Biochemist: The target is a glutathione transferase from a bilaterian animal, and the binder is a 91-residue minibinder.

Target: VSFSLMFWNHIHFLCLAQPIRLLLEYTGTKYEEKFYSCGDAPNYDKSCWFNEKEKLGMDFPNLPYLEDGDTKVVQSNAILRYIARKHNLCGETEEEQMRVDILENQAMDFRNGFVQLCYGDFDKSKSCYTDKLPGTLKQFSDFLGDRKWFAGDKITFVDFIMYELLDQHRMFDPACLDDYKNLRCFLDRFESLEKIAEYMKSNKFMKTPVNSKMAKWGNKKE

Starting binder: GKLSSEEIEKFAKKILKKAKEKGLLKNFSIQGDSMEEAQFEIAEFGMNLLEKFAEEDGDEELELIYNNPRQARVFLMYFSMYFNDVYKKSQ

This is the structural model for those sequences.
């Protein structure tokens, strides 16, 4: 089965596609990535997406979206669940499914708060966010407890969301996880998954999307 | 050569300030009507500026950031964080 994942060209950072990309790699699902990009100064032409957006024939057109044959799926959590359903990564027991549902929504709140920091008034919000962050992380640490994965013994798609969120916060504040050993162990466990470790060492990870433009840099004479 | 998060933050602020001084913010506008679209438009802009100034200035540290996906992600994080203030003042 081959999917097409559509998103903006430089969308690794804060983009909703990274958990999707990690899940596709973990499940061994073949996929192609197709990019929309902006033109250069002075016009910054974005017509490749904005002229196409309303012609896609989908409800709530947005990026990223997934194509699976004639099926188009928008909304990152819906895309994750669509893939996860095909691989039994949505929780098996009622308790696991409840924990998946709770965490999907709590992770969305956590992500939206960080996005508001990044795209709102950073200078006004910075100290409030960093003061609150330990409490927020404590809540996720307590929810994980001594479990291997957030839903229980088996990995589910929400672990991919949590990995990206915790990794983003580790990049934002390198010390933020110092008091939460189980969260640090979770990150290590996730990165040690065979398919994830292979992906993270691969040219696909090391070059997409940033490295495609860097080809002219690598071609310079020494 | 790996730059610290703090060093990358300083570069993000410098690139935004330089872009404002060179008038590169003048015609930029957010066209999307969703947060996701706006985030992506800003990220694309940030990467284009990083590439531009790395090339024009021959700056090895900007090249290091651009050539390393994880450092580029840290750069874009900080670029996005400081973007609004610089952008509003340029309008």
């Amino acid at each position: 089965v081959s999917f097409s994942l559509m998103f903006w060209n430089h969308i690794h950072f804060l983009c909703l596609a990274q958990p999707i990309r990690l899940l596709l790699e973990y499940t061994g699902t073949k996929y192609e990535e197709k990019f929309y990009s902006c033109g250069d100064a002075p016009n910054y032409d974005k017509s490749c997406w904005f002229n196409e957006k309303e012609k896609l024939g989908m409800d709530f057109p947005n990026l990223p979206y997934l194509e699976d044959g004639d099926t188009k799926v928008v909304q990152s959590n819906a895309i994750l669940r669509y893939i996860a359903r095909k691989h039994n990564l949505c929780g098996e027991t009622e308790e696991e499914q409840m924990r998946v549902d709770i965490l999907e929504n709590q992770a969305m709140d956590f992500r939206n708060g960080f996005v508001q920091l990044c795209y709102g008034d950073f200078d006004k919000s910075k100290s409030c966010y960093t003061d609150k962050l330990p409490g927020t992380l404590k809540q996720f640490s307590d929810f994980l407890g001594d479990r291997k994965w957030f839903a229980g013994d088996k990995i589910t798609f929400v672990d991919f969301i949590m990995y990206e969120l915790l990794d983003q916060h580790r990049m934002f504040d390198p010390a933020c996880l110092d008091d939460y050993k189980n969260l640090r162990c979770f990150l290590d466990r996730f990165e040690s998954l065979e398919k994830i470790a292979e992906y993270m060492k691969s040219n696909k990870f090391m070059k997409t999307p940033v490295n495609s433009k860097m080809a002219k840099w690598g071609n310079k004479k020494e | 050569g790996k730059l610290s998060s703090e060093e990358i933050e300083k570069f993000a602020k410098k690139i935004l300030k330089k872009a404002k001084e060179k008038g590169l913010l003048k015609n930029f506008s957010i066209q999307g009507d969703s947060m996701e679209e706006a985030q992506f438009e800003i990220a694309e802009f940030g990467m284009n500026l990083l590439e531009k100034f790395a090339e024009e200035d021959g700056d090895e540290e900007l090249e290091l950031i651009y050539n390393n996906p994880r450092q580029a992600r840290v750069f874009l994080m900080y670029f996005s964080m400081y973007f609004n203030d610089v952008y509003k003042k340029s309008q």

How does it sit?

Structural biologist: Mainly on its second and fourth helices. The second runs past the target's Trp8, Tyr44, Phe50 and Trp217, the fourth lies against its Phe13, Met171 and Phe172, and both reach its Tyr119. All these structures and binding effects are computed predictions, not laboratory measurements. This design is our baseline until another surpasses it.

Biochemist: Take glutamate 55 to histidine, arginine 70 to methionine, alanine 72 to valine and leucine 76 to arginine. Is that a better binder?

Structural biologist: Glu55 pairs with the target's Lys216 and Arg70 with its Asp167, while Leu76 touches its Phe13 and Ala72 has no steady partner. The design is predicted to be poorer, and cannot be placed reliably. Lost salt bridges or a charge beside Phe13 could be responsible.

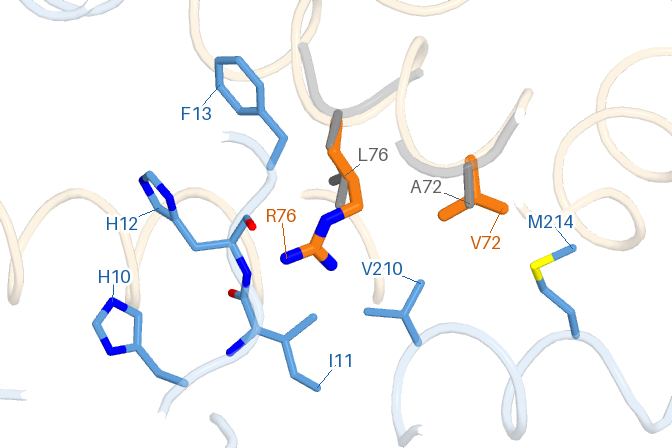
Leucine 76 to arginine and alanine 72 to valine near target His12 and Phe13, with old side chains gray, new ones orange and target residues blue. Only one of the repeated predictions is pictured each time, with dashes for its possible hydrogen bonds; some don't hold up in repeat predictions, and the text doesn't count them.

Biochemist: Would serine 5 to tryptophan, glutamate 36 to histidine and arginine 70 to methionine make it stickier?

Structural biologist: Ser5 hydrogen-bonds to the target's Met171 backbone, Glu36 touches its Leu16, and Arg70 pairs with its Asp167. It is likely less sticky, again with no dependable pose. Both designs so far remove Arg70, which is suggestive, but neither isolates it.

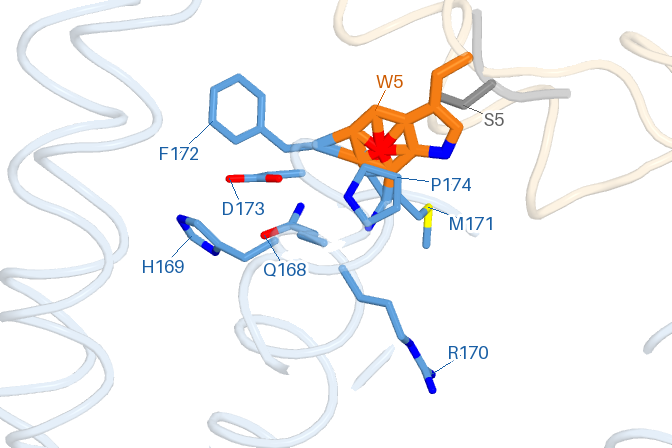
Serine 5 to tryptophan near target Met171 and Pro174.

Biochemist: Does it bind worse after asparagine 27 to glutamate?

Structural biologist: Asn27 rests against the target's Pro42 and hydrogen-bonds to its backbone. Predicted binding is about the same. Glutamate only grazes Pro42, so that bond seems dispensable. The baseline stays.

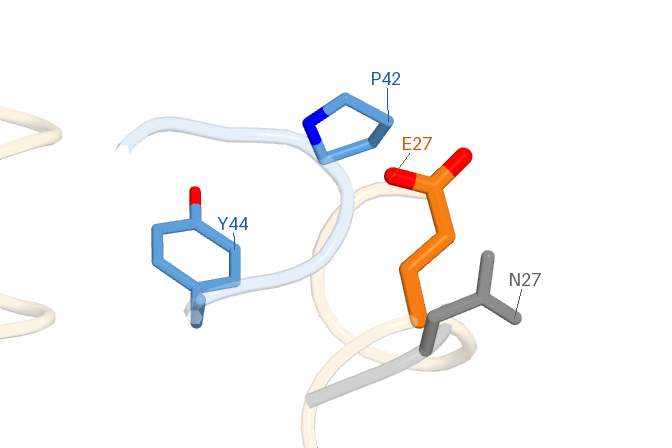
Asparagine 27 to glutamate beside target Pro42 and Tyr44.

Biochemist: Consider serine 34 to threonine, glutamate 55 to serine and methionine 81 to glutamine. Do they raise, lower or preserve binding?

Structural biologist: Ser34 hydrogen-bonds to the target's Asn62, Glu55 pairs with its Lys216, and Met81 nestles among its Phe114, Cys118, Phe122 and Phe172. Predicted binding falls sharply, and the pose becomes uncertain. A polar amide in that oily pocket is my suspect, though the other substitutions may contribute.

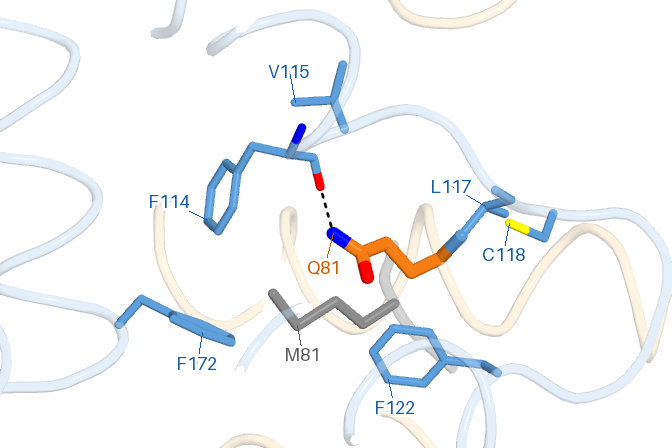
Methionine 81 to glutamine among target Phe114, Cys118, Phe122 and Phe172.

Biochemist: What do glutamine 39 to methionine, alanine 72 to leucine and aspartate 85 to asparagine do?

Structural biologist: Gln39 contacts the target's Tyr119, Ala72 has no regular partner, and Asp85 sits near the target's similarly charged Asp123. Together they strengthen predicted binding and become the baseline. Met39 touches the target's Leu14 and Tyr119, Leu72 reaches its Pro209, and Asn85 removes the charge conflict. Added nonpolar contact and reduced repulsion could both help.

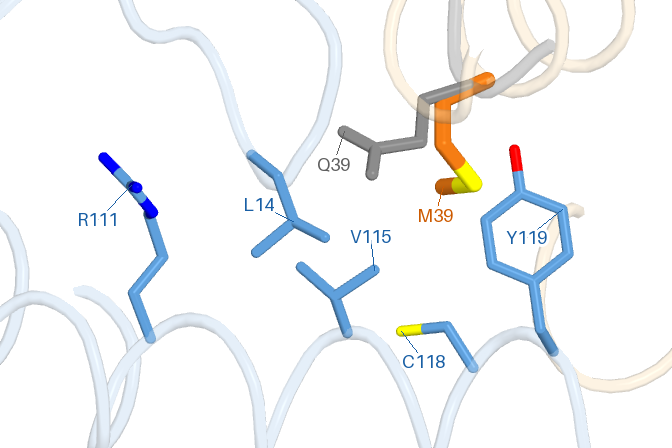
Glutamine 39 to methionine near target Leu14 and Tyr119.

Biochemist: Does phenylalanine 45 to valine give a better binder?

Structural biologist: Phe45 leans on the target's Tyr44. The two designs are predicted to be on par, so we keep phenylalanine. Valine still reaches Tyr44, suggesting that this contact needs no ring.

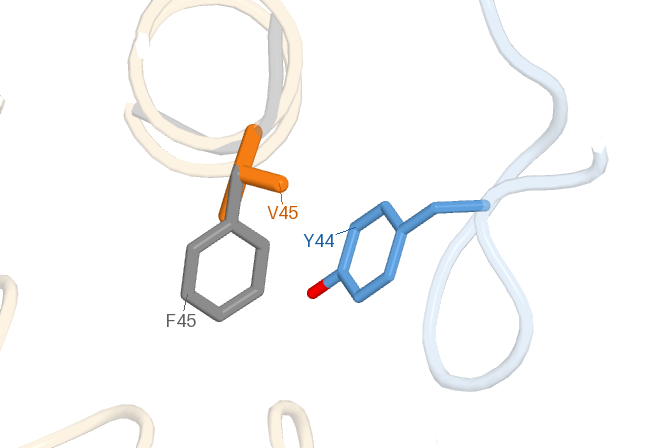
Phenylalanine 45 to valine beside target Tyr44.

Biochemist: Is valine 74 to isoleucine likely to make it stickier?

Structural biologist: Val74 touches the target's Met171. Yes, likely stickier, and Ile74 joins the baseline. It keeps the same partner, while the binder's Met39 gains the target's Val115. The extra carbon may fit more snugly against the methionine.

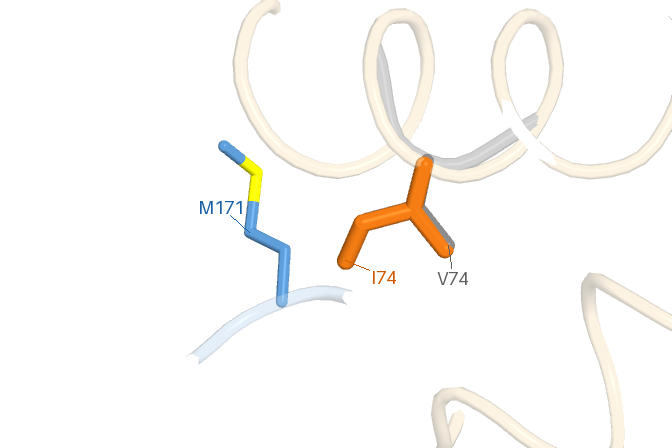
Valine 74 to isoleucine beside target Met171.

Biochemist: Is it a worse binder after alanine 54 to lysine?

Structural biologist: Ala54 lies against the target's Trp217. No, it is expected to bind about the same, and alanine stays. Lysine finds no lasting partner, so the original contact probably contributes little.

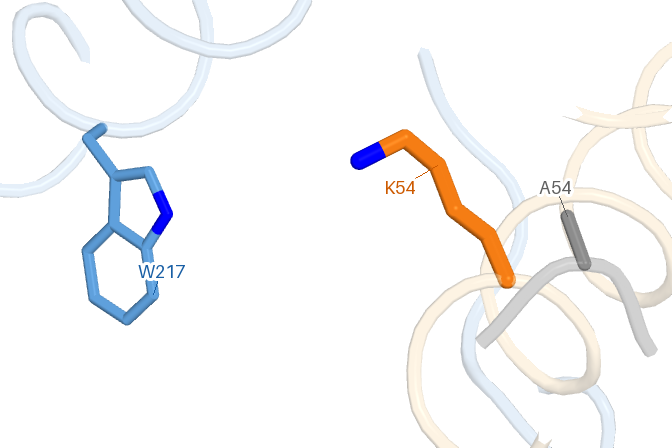
Alanine 54 to lysine near target Trp217.

Biochemist: Consider glutamate 37 to proline, glutamate 41 to glutamine and tyrosine 66 to phenylalanine. Which way does binding go?

Structural biologist: Glu37 hydrogen-bonds to the target's Trp49 and pairs with its Lys53, Glu41 pairs with its Lys46, and Tyr66 touches its Met214. Predicted binding drops steeply. Pro37 merely brushes the target's Phe50, Gln41 shifts to its Cys38, and Phe66 touches its Met214 and Trp217. The lost salt bridges may matter, and proline could disturb the helix, but I cannot separate these effects.

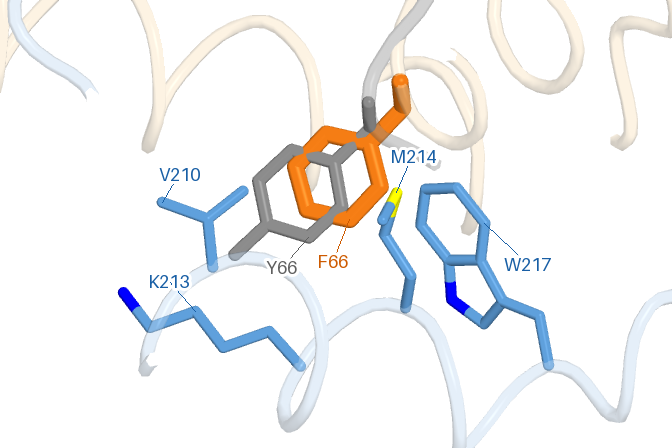
Tyrosine 66 to phenylalanine near target Met214 and Trp217.

Biochemist: What does methionine 77 to phenylalanine do?

Structural biologist: Met77 sits against the target's Phe13 and Phe172. The substitution greatly weakens predicted binding. The ring keeps those partners and adds Phe114, but the binder's Met81 loses both Phe114 and Phe172. A rigid ring apparently crowds its neighbor out of a pocket that flexible methionines can share.

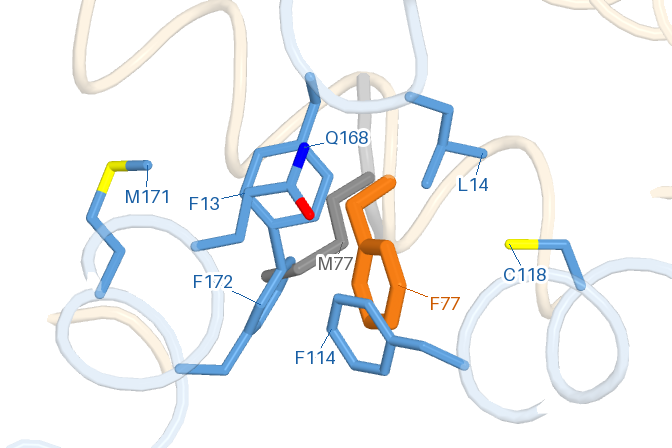
Methionine 77 to phenylalanine among target Phe13, Phe114 and Phe172.

Biochemist: Does glutamate 63 to phenylalanine beat the baseline?

Structural biologist: Glu63 touches the target's Trp217 and forms a salt bridge with its Lys221. They are modelled as on par, so the baseline stands. Phenylalanine holds neither partner, which suggests this salt bridge is expendable.

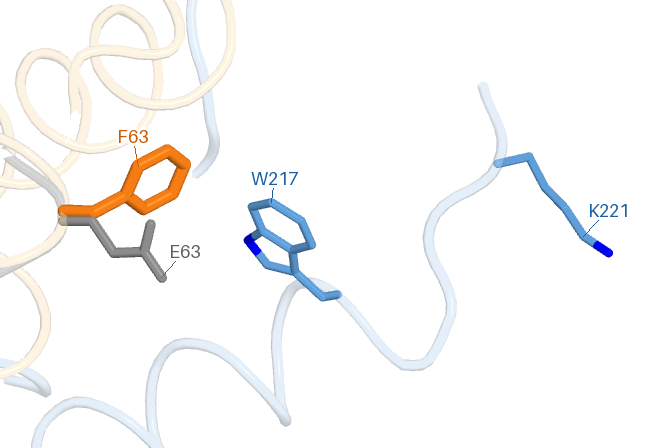
Glutamate 63 to phenylalanine near target Trp217 and Lys221.

Biochemist: Would arginine 70 to tyrosine make it stickier?

Structural biologist: Arg70 pairs with the target's Asp167 and touches its Met171, but also lies near its positive Arg170. It is likely less sticky. Tyrosine retains only the Met171 contact. The salt bridge seems to outweigh the repulsion, consistent with both designs that put methionine here.

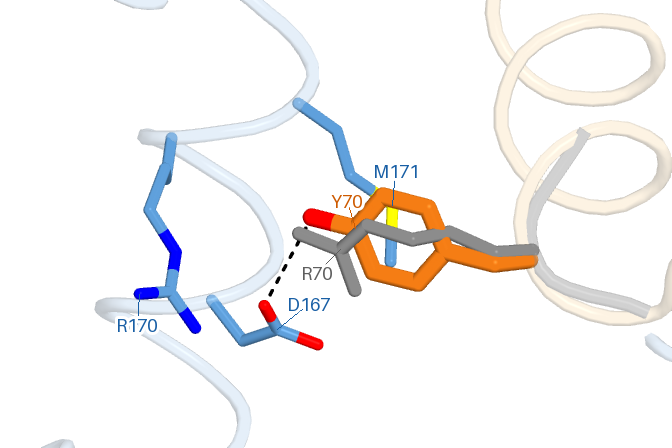
Arginine 70 to tyrosine near target Asp167, Arg170 and Met171.

Biochemist: Is binding worse after proline 69 to serine?

Structural biologist: Pro69 rests against the target's Met206. No, it is predicted to bind better, and Ser69 enters the baseline. It makes a backbone-to-backbone hydrogen bond with Met206, and the binder's Asn67 makes another with the target's Thr208. Proline lacks a backbone NH, so replacing it plausibly lets these segments pair up.

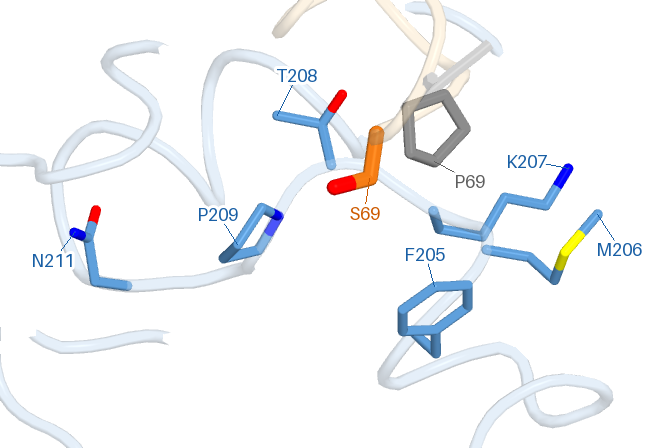
Proline 69 to serine beside target Met206 and Thr208.

Biochemist: Does asparagine 48 to leucine raise, lower or preserve binding?

Structural biologist: Asn48 hydrogen-bonds to the target's Lys213. Predicted binding is preserved, and the baseline is unchanged. Leucine lies against the target's Tyr44 and Lys213, perhaps trading the hydrogen bond for nonpolar contact of similar value.

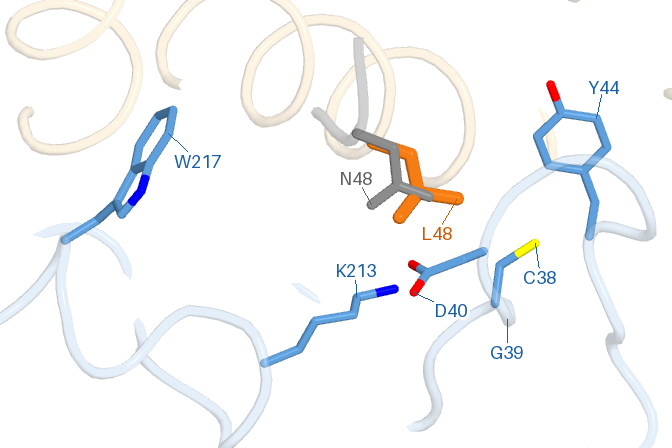
Asparagine 48 to leucine near target Tyr44 and Lys213.

Biochemist: What does leucine 76 to valine do?

Structural biologist: Leu76 now touches the target's Ile11 and His12. The substitution weakens predicted binding. Valine contacts His12 and Phe13 but loses Ile11. It may be too short, and its branching near the backbone suits a helix less well.

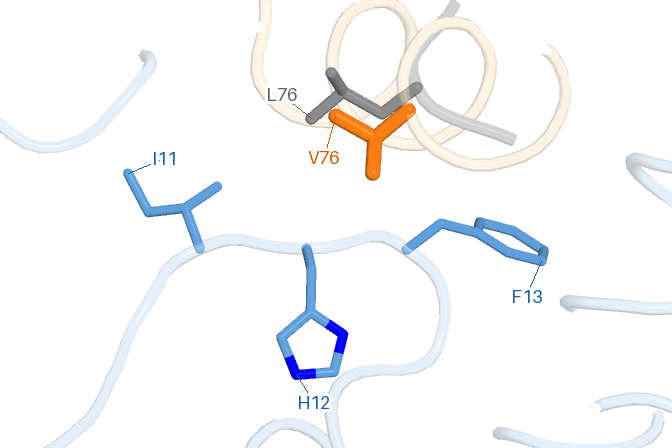
Leucine 76 to valine beside target Ile11, His12 and Phe13.

Biochemist: Does glutamate 36 to phenylalanine make a better binder?

Structural biologist: Glu36 lies against the target's Leu16. No, a poorer one is predicted. The ring keeps Leu16 and adds Val115, while the binder's Glu37 loses the target's Phe50. The contacts offer no clear explanation, though the bulk may displace the start of the helix.

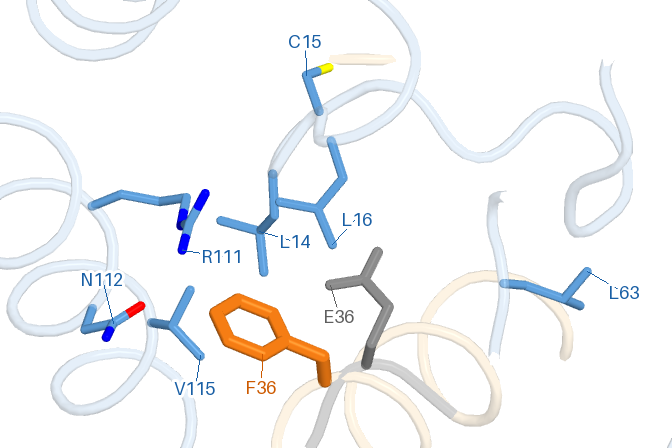
Glutamate 36 to phenylalanine near target Leu16 and Val115.

Biochemist: Are glutamine 31 to tryptophan, glutamate 44 to valine and tyrosine 66 to methionine likely to make it stickier?

Structural biologist: Gln31 touches the target's Phe50, Glu44 its Ser37 and Cys38, and Tyr66 its Trp217, with a backbone hydrogen bond to its Thr208. It is likely far less sticky. On the target, Trp31 spreads over Asp45, Lys46 and Phe50, Val44 moves to His10 and Met214, and Met66 scarcely reaches Val210. The binder's loop also releases the target's Pro42 and Tyr44. Tryptophan might pry it away, but no substitution is isolated.

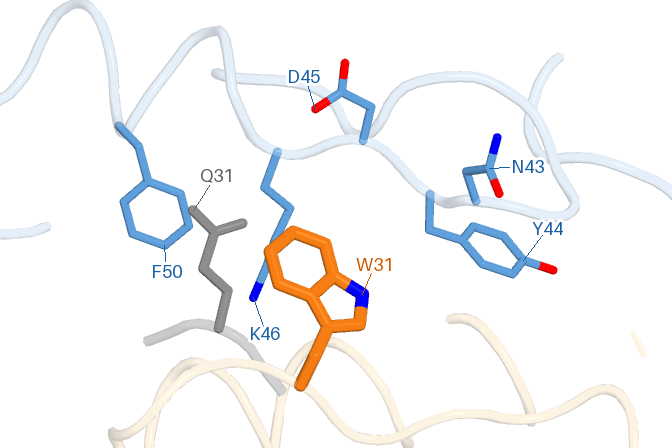
Glutamine 31 to tryptophan near target Asp45, Lys46 and Phe50.

Biochemist: Is it worse after serine 5 to asparagine, alanine 38 to lysine, methionine 47 to tyrosine and asparagine 48 to leucine?

Structural biologist: Ser5 now only skims the target's Met171, and Met47 its Ile11 and Met214. Ala38 has no steady partner, and Asn48 hydrogen-bonds to the target's Lys213. No, it is predicted to bind better and becomes the baseline. On the target, Asn5 bonds to the Met171 backbone, Tyr47 settles against Ile11, and Leu48 meets Cys38, Asp40 and Tyr44. Lys38 stays unengaged. Leu48 alone was neutral, so the gain presumably involves the others or the combination.

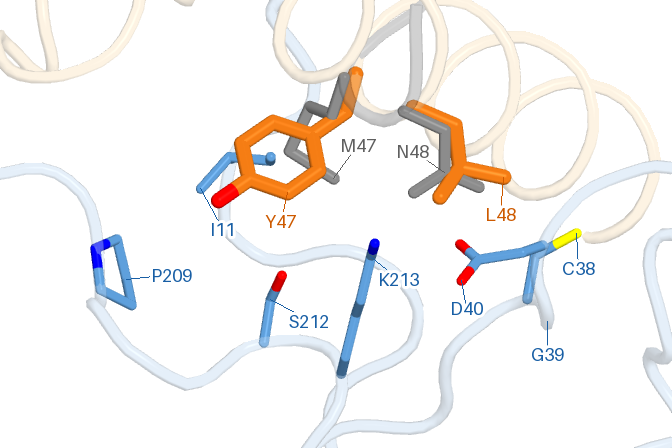
Asparagine 48 to leucine and methionine 47 to tyrosine near target Ile11, Cys38 and Asp40.

Biochemist: Which design is best overall?

Structural biologist: That last one, with a confidently modelled interface and far better predicted binding than the start. It carries Asn5, Lys38, Met39, Tyr47, Leu48, Ser69, Leu72, Ile74 and Asn85.

Final binder: GKLSNEEIEKFAKKILKKAKEKGLLKNFSIQGDSMEEKMFEIAEFGYLLLEKFAEEDGDEELELIYNNSRQLRIFLMYFSMYFNNVYKKSQ

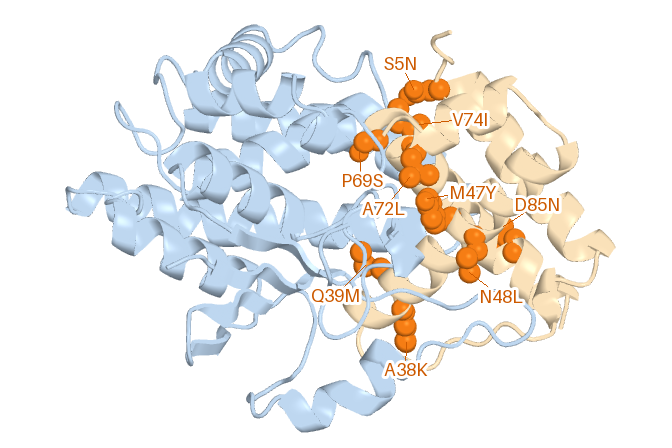
The final complex, with the target pale blue, the binder pale orange and side chains that differ from the start as orange spheres.

Biochemist: So what does this target want?

Structural biologist: The predictions favor well-fitted nonpolar side chains along the fourth helix: flexible methionines at 77 and 81 by the target's Phe172, isoleucine at 74 against its Met171, and leucine at 76 against its Ile11. They also favor Arg70 opposite the target's Asp167, and a backbone at 69 free to hydrogen-bond with its Met206.

With support only from combined substitutions, they favor nonpolar contact at 39 and 72, tyrosine at 47, a neutral residue at 85, and glutamates at 37 and 41 facing the target's lysines. Positions 27, 45, 48, 54 and 63 tolerate the replacements tried. The predictions argue against phenylalanine at 36 or 77, shortening Leu76, removing the charge at 70 and, more tentatively, a polar residue at 81.